Student: An arginine in one of the target's loops stands out, with both antibody chains gathered around it. The target is a bacterial phosphotyrosine protein phosphatase I domain-containing protein: MKVLFVCTANKLRSPTAEDVFKDYPGVKAVSAGTDAEAPRPLTKELVASADLIFAMEPHHRDRIRKKYKQRPADARIITLHIPDEYERGDPALVALLKEKVEPRLVGSSTIP

The starting binder is an antibody Fv: VH: QITLKESGPTLVKPTQTLTLTCTFSGFSLNTDGIQISWIRQPPGKALEWLASISSDDGKDYNPSLKSRLTVTKDTSKNQVVLTMTNMDPVDTATYYCARLTLIGLDYWGQGTLVTVSS VL: DIQMTQSPSSLSTSVGDRVTITCRASQDISKYLAWYQQKPGKAPKLLIYDASKLQSGVASRFSGSGSGTDFTFTISSLQPEDVATYFCQQYNNYELTFGQGTKLEIK

In silico complex, binder last:
């Protein structure tokens, strides 16, 4: 299952999420930024190939919806509502990511 | 238990605007990953997706019908409303609302037949 | 859009027979394919999701397989209550599209 984490700069929140979930069973975690200058800029290939997309904030989801015609249905694009207030690897951010993301990773047989 | 029900007029004249309401229970549209979709089926024909609306008010429309469609929600009432303008006899169909999740359209309303005739 | 093509469009067979219906997508939809049963005058009912996973409460005689562009739906032993129209639907992207349906009858 390919999981894509999206924030603006791809330096703090989305790389933390990638690190937290890279070893999660059955998950291939990747992160990207909406900023063109991000270490991994968001691309149509990343969006189209993702099984789940986790956007940190609503404006990241809105950017995906506006820019990419080949994208998952909104049911597979989850907004985490995690503000830009954390350093990379912050234990509070890690705990929040686990709380919000893990329930959505238990496979398609589980409905929130 | 999860239920959805369509309500609105069953007869509409050509050029009029159709307004349908989906009332649902057993879940909330406040939950990310859940959408309400509108689908229609002309008598004896294939199903056609019309529109979807998500908890964050994200809206998607069938591109061939987008200029005629509007979908809105009232989360406090557990309702979603579809508006379709400039109705024509070819729009005669059973209209469904359904819940869209990670596993597809898992719960459907019973449908309402809308006949477009002068 | 992603076009879904079902085969056959209709099928008449006997109780106890194995039924096979195919669905082809015009582009790769991964496993994001569902199969529905629709009885006359009724709303569709979800049977299979993620190409092969059985929805809760659905009889084990129903199964699905495939990924990418080619998908198969199977009823291992047809029962009288299985008379219905069956159709596939992709949800790989937001623009949901349906197969035209297969009308299943008992001869």
């Amino acid at each position: 299952m390919k999981v894509l984490f999206v924030c603006t700069a791809n330096k703090l929140r989305s790389p933390t999420a990638e690190d937290v979930f890279k070893d999660y069973p059955g998950v291939k975690a990747v992160s990207a930024g909406t900023d063109a200058e991000a270490p991994r800029p968001l691309t149509k290939e990343l969006v189209a190939s993702a099984d789940l997309i986790f956007a940190m904030e609503p404006h990241h989801r809105d950017r995906i919806r506006k820019k990419y015609k080949q994208r998952p249905a909104d049911a597979r694009i989850i907004t985490l509502h995690i503000p830009d207030e954390y350093e990379r690897g912050d234990p509070a951010l890690v705990a929040l990511l686990k709380e919000k993301v893990e329930p959505r990773l238990v496979g398609s047989s589980t409905i929130p | 238990q999860i239920t959805l029900k369509e309500s609105g007029p069953t007869l509409v004249k050509p050029t009029q605007t159709l307004t349908l309401t989906c009332t649902f229970s057993g879940f909330s549209l406040n939950t990310d990953g859940i959408q309400i979709s509108w689908i229609r089926q002309p008598p004896g024909k294939a199903l056609e997706w019309l529109a979807s609306i998500s908890s964050d008010d994200g809206k998607d429309y069938n591109p061939s019908l987008k200029s005629r469609l509007t979908v809105t929600k009232d989360t406090s009432k557990n309702q979603v409303v579809l508006t379709m303008t400039n109705m024509d006899p070819v729009d005669t169909a059973t209209y469904y609302c359904a819940r869209l999740t990670l596993i597809g359209l898992d719960y459907w309303g019973q449908g309402t037949l809308v006949t477009v005739s002068s | 859009d992603i076009q879904m093509t079902q085969s056959p469009s209709s099928l008449s067979t006997s109780v106890g027979d194995r039924v096979t219906i195919t669905c082809r997508a015009s582009q790769d939809i991964s496993k994001y394919l569902a199969w529905y049963q629709q009885k006359p005058g009724k709303a569709p009912k979800l049977l299979i999701y993620d190409a092969s996973k059985l929805q809760s409460g659905v009889a084990s005689r129903f199964s699905g397989s495939g990924s990418g562009t080619d998908f198969t739906f199977t009823i291992s032993s047809l029962q009288p209550e299985d008379v219905a129209t069956y159709f596939c639907q992709q949800y790989n992207n937001y623009e949901l599209t349906f197969g035209q349906g297969t009308k299943l009858e008992i001869k």

Tutor: That is Arg76. Target residues have no prefix, while H: and L: mark the binder's heavy and light chains, each numbered sequentially. Every structure and mutation effect here is inferred from computer predictions, not measured. Each variant is compared with the template, the best design so far.

Student: Is binding worse or better with H:D32S+L:N92E?

Tutor: Far worse, by prediction. In the template, H:Asp32 makes a backbone hydrogen bond to Arg104, and L:Asn92 makes one to Arg76. The variant cannot be placed reliably, and neither mutation can be blamed alone.

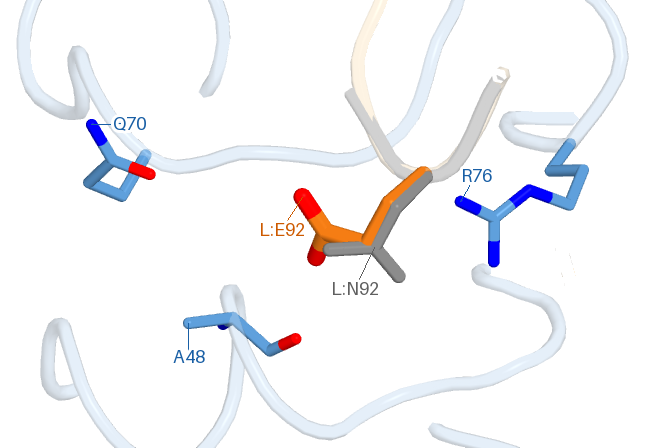
L:N92E is overlaid on the template's pose near Gln70 and Arg76, with the old side chain gray, the new one orange and target residues blue. The close-ups each come from a single predicted structure, whose polar contacts are dashed; some don't hold up in repeat predictions, and the text doesn't count them.

Student: How would you characterise the outcome of H:S54M?

Tutor: Predicted binding is severely impaired. H:Ser54, in CDR-H2, just grazes Arg61 and Asp74. Methionine leaves no dependable binding arrangement, perhaps because it is too long for the space.

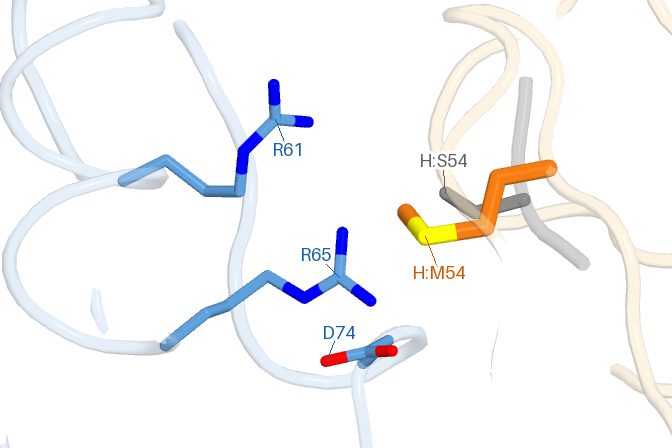
H:S54M is shown with Arg61, Arg65 and Asp74.

Student: True or false: H:L100V+H:T101V would favor binding.

Tutor: False; it is predicted to disfavor binding strongly. In CDR-H3, H:Leu100 has no stable target contact, while H:Thr101 rests against Ile111. Two valines might reshape the loop, but the modelled complex is too uncertain to tell.

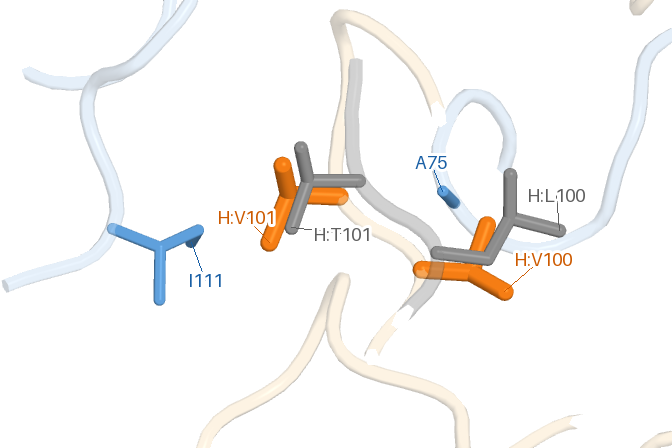
H:L100V+H:T101V is shown with Ala75 and Ile111.

Student: Should I expect L:D50E to boost binding?

Tutor: No, expect essentially no change. L:Asp50 in CDR-L2 has no consistent partner, whereas the longer glutamate hydrogen-bonds to Ser108. H:Ser54 also gains a bond to Asp74. These additions bring no clear benefit, so the template stays.

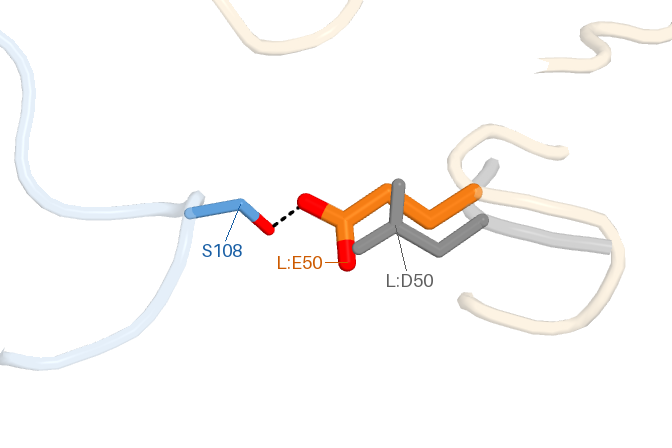
L:D50E is shown with Ser108.

Student: How does L:S30K alter the interaction?

Tutor: The modelled interaction is enhanced. L:Ser30 in CDR-L1 only brushes Asp51. Lysine hydrogen-bonds to the backbone of Ala48 and lies against Ser49, so its reach probably helps. This variant becomes the template.

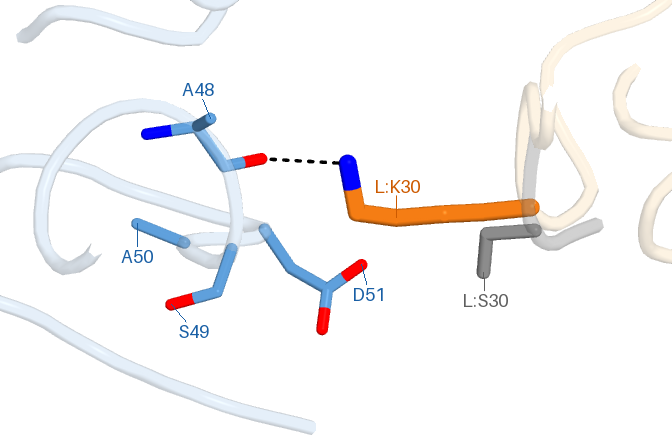
L:S30K is shown with Ala48, Ser49 and Asp51.

Student: Is H:T31I+L:Y32H affinity-enhancing, affinity-reducing or neutral?

Tutor: Affinity-enhancing in the prediction, and both mutations carry forward. H:Thr31 rests on Pro112, which isoleucine only skims. L:Tyr32 hydrogen-bonds to Asp51 and leans on Arg76; histidine sits against both and bonds to Arg76. Elsewhere, H:Asp32 gains bonds to His81 and Arg104, and H:Gln35 to the Asp74 backbone, though H:Asp56 loses a salt bridge with Arg65. The interface may settle more favorably, but the credit cannot be divided.

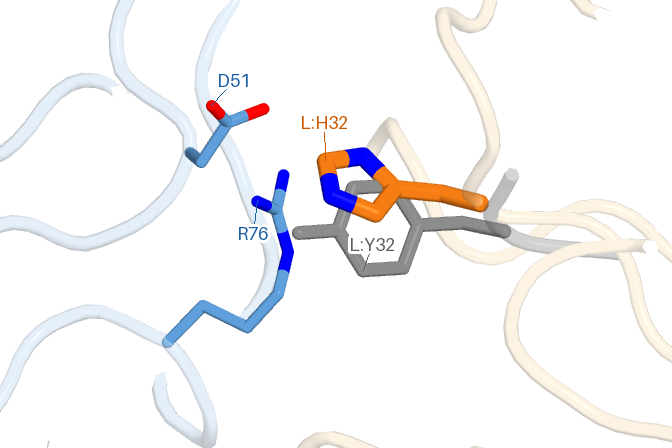
L:Y32H is shown with Asp51 and Arg76.

Student: Is binding worse or better with L:H32Y+L:Y94D?

Tutor: It is predicted to be worse. The restored tyrosine bonds to Asp51 instead of Arg76. In CDR-L3, replacing L:Tyr94 with aspartate gives up packing and a backbone hydrogen bond with Arg71 for contacts with Asp74. L:Asn92 gains a backbone bond with Ala73, but H:Gln35 loses its bonds to the Asp74 and Ala75 backbone. Those losses may outweigh the gains, and either mutation could be responsible.

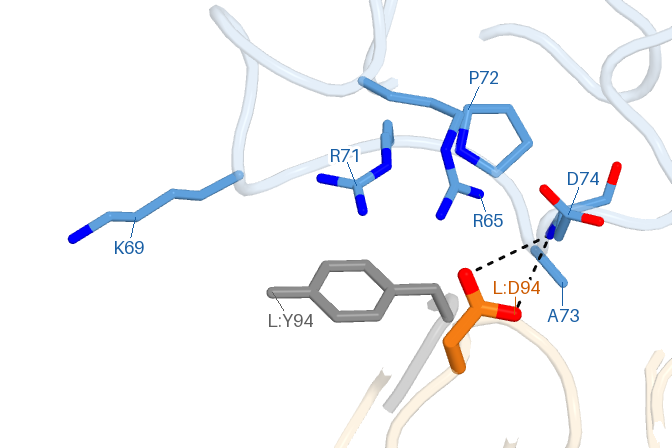
L:Y94D is shown with Arg71, Ala73 and Asp74.

Student: What is the outcome of H:S54M on the current template?

Tutor: Greatly impaired binding is predicted. H:Ser54 now hydrogen-bonds to Arg61 and Asp74, and methionine again yields no trustworthy complex. It lacks the hydroxyl for those bonds and probably crowds the site.

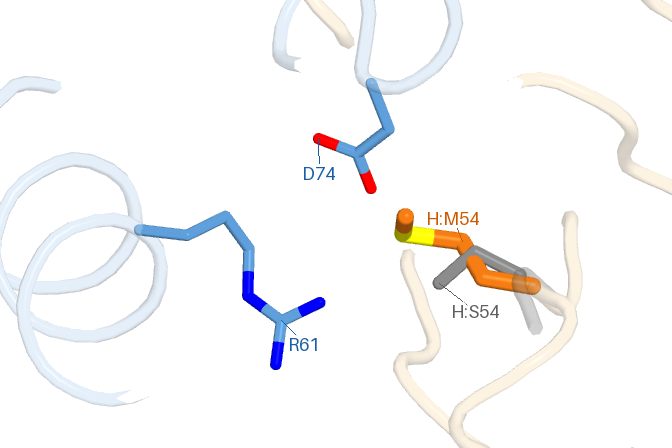
H:S54M is shown with Arg61 and Asp74.

Student: True or false: H:L100E would favor binding.

Tutor: False; predicted binding is about the same, so the template stays. Leucine and glutamate alike scarcely reach Ala73 and Ala75. Elsewhere, contacts with Arg61 and Arg76 are both gained and lost, perhaps cancelling out.

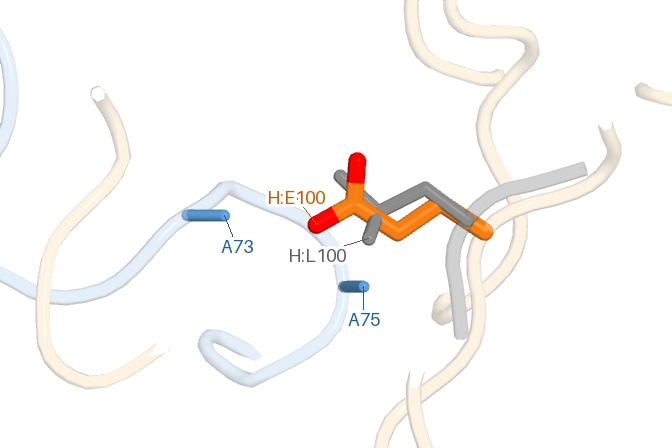
H:L100E is shown with Ala73 and Ala75.

Student: Should I expect a boost from H:D32Y+L:Q27N?

Tutor: No, expect a decline. Tyrosine spreads along Ile78 through His81 and keeps the backbone bond to Arg104, but loses the hydrogen bond H:Asp32 makes to His81. Shortening L:Gln27 removes a faint contact with Gln70. Extra packing may not replace a polar bond, although the two mutations' effects are not separated.

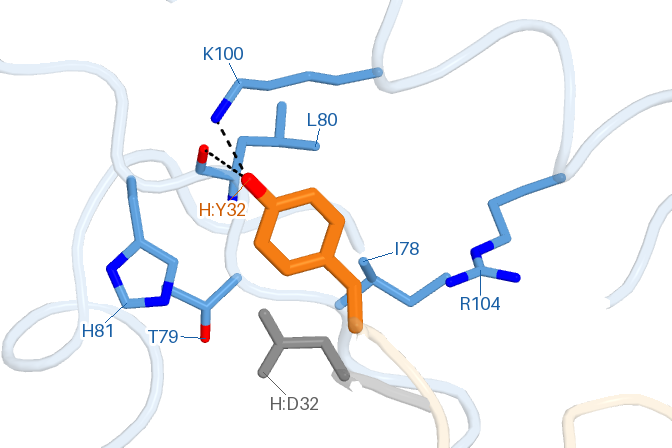
H:D32Y is shown with Ile78, Thr79, Leu80, His81 and Arg104.

Student: What does H:D60S do to the interaction?

Tutor: The computed interaction is sharply diminished. H:Asp60 forms salt bridges with Arg65 and Arg71, despite lying near the like-charged Asp74. With neutral serine, no credible docking emerges, suggesting that those bridges anchor CDR-H2.

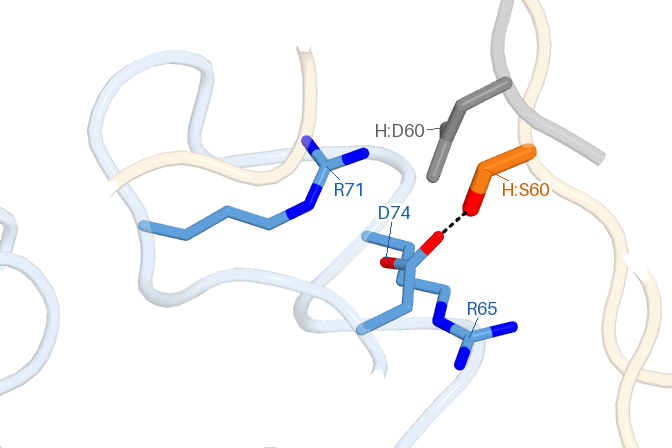
H:D60S is shown with Arg65, Arg71 and Asp74.

Student: How would you classify H:G33W+L:Y94S?

Tutor: As strongly affinity-reducing, by prediction. H:Gly33 lightly touches Asp74, Ala75, Ile78 and Arg104, where tryptophan may not fit. Serine removes the L:Tyr94 ring, from a residue that lies against Arg71 and Ala73. Either could explain why the variant has no reliable placement.

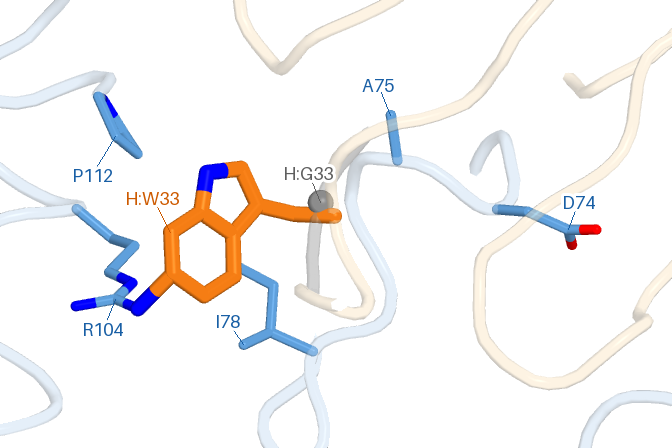
H:G33W is shown with Asp74, Ala75, Ile78 and Arg104.

Student: Does H:F27V make binding worse or better?

Tutor: Neither; expected binding hardly changes, and the mutation is not kept. H:Phe27 only grazes Pro112, and valine has no lasting contact. L:Asn92 also loses its backbone bond to Arg76, apparently at little cost.

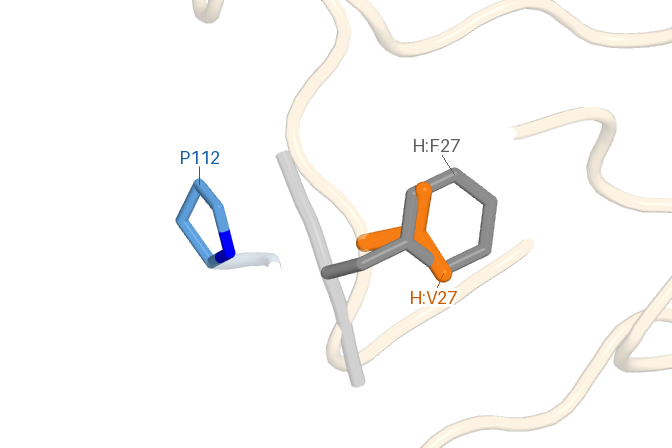
H:F27V is shown with Pro112.

Student: How would you characterise H:R99K+L:N93V?

Tutor: Modelled binding is roughly unchanged, so the template stands. Both original residues make only glancing contacts. Lysine adds a hydrogen bond to the Pro112 backbone and valine settles against Gln70, while H:Ser54 loses its bond to Arg61. The contacts alone don't explain the lack of gain.

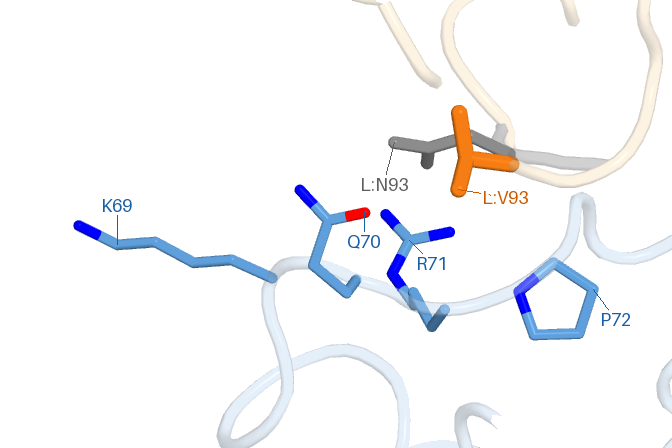
L:N93V is shown with Lys69, Gln70, Arg71 and Pro72.

Student: True or false: H:G58A+L:N93T would favor binding.

Tutor: True, as predicted, and this becomes the template. H:Gly58 barely meets Arg65, whereas alanine packs against it. L:Thr93, like the asparagine before it, only skims Gln70 through Ala73, and H:Ser54 loses its bond to Arg61. Alanine's methyl group is a plausible source of the gain, but no variant isolates it.

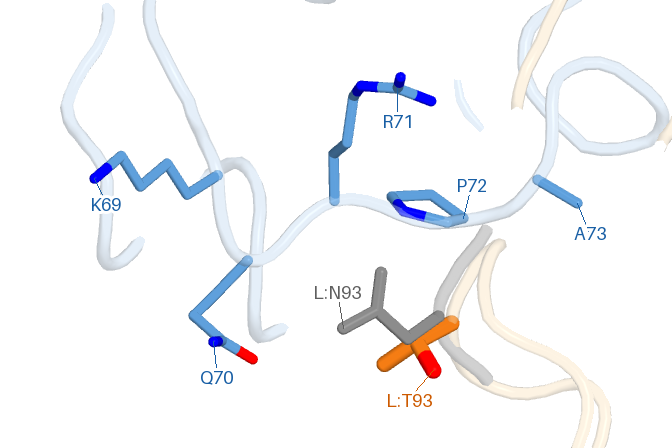
L:N93T is shown with Gln70, Arg71, Pro72 and Ala73.

Student: Should I expect H:S54M+H:D60S to boost binding?

Tutor: No, expect a steep decline. The pair removes the hydroxyl that bonds to Asp74 and the charge that bridges Arg65 and Arg71, leaving no convincing complex. Each mutation is damaging alone on earlier templates, and neither rescues the other.

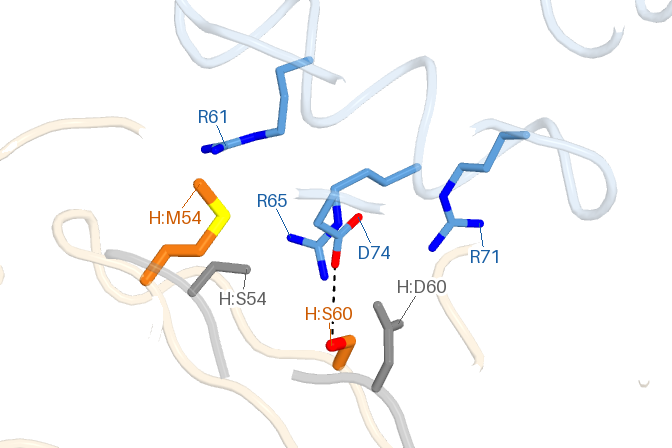
H:S54M+H:D60S is shown with Arg61, Arg65, Arg71 and Asp74.

Student: Which design is best overall?

Tutor: The one carrying H:T31I+H:G58A+L:S30K+L:Y32H+L:N93T, which is predicted to bind far better than the start, with a confidently modelled interface: VH: QITLKESGPTLVKPTQTLTLTCTFSGFSLNIDGIQISWIRQPPGKALEWLASISSDDAKDYNPSLKSRLTVTKDTSKNQVVLTMTNMDPVDTATYYCARLTLIGLDYWGQGTLVTVSS VL: DIQMTQSPSSLSTSVGDRVTITCRASQDIKKHLAWYQQKPGKAPKLLIYDASKLQSGVASRFSGSGSGTDFTFTISSLQPEDVATYFCQQYNTYELTFGQGTKLEIK

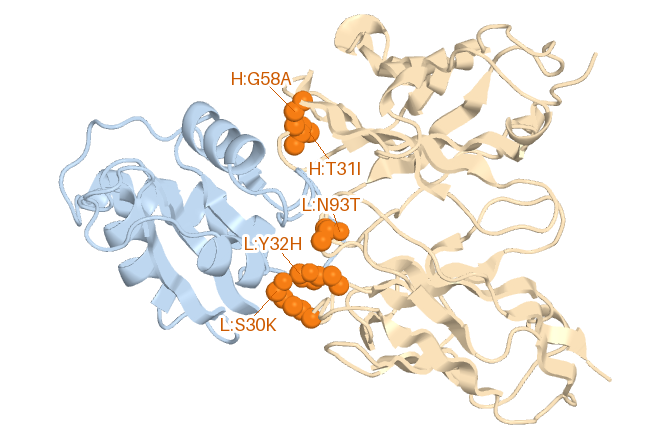
The final complex has the target in pale blue, the binder in pale orange and the side chains that differ from the start as orange spheres.

Student: So what does this target want from a binder?

Tutor: The predictions favor acidic CDR-H2 residues facing its arginines: H:Asp60 for Arg65 and Arg71 and, judging from contacts alone, H:Asp56 for Arg61. Around Asp74 they favor small, polar H:Ser54, with H:Gln35 bonding to the target's backbone. H:Asp32 supplies hydrogen bonds to His81 and Arg104, aromatic L:Tyr94 covers Arg71 and Ala73, and L:His32, L:Tyr91 and H:Leu102 surround Arg76.

They also favor long L:Lys30 reaching Ala48 and Ser49. H:Ala58 against Arg65 looks useful too, though it, like L:His32, is supported only as half of a pair. They argue against bulk at H:Ser54 and losing the charge of H:Asp60, and, less certainly, against enlarging H:Gly33 or replacing H:Asp32 or L:Tyr94. Extra hydrogen bonds near Ser108 and Pro112 bring no evident predicted gain.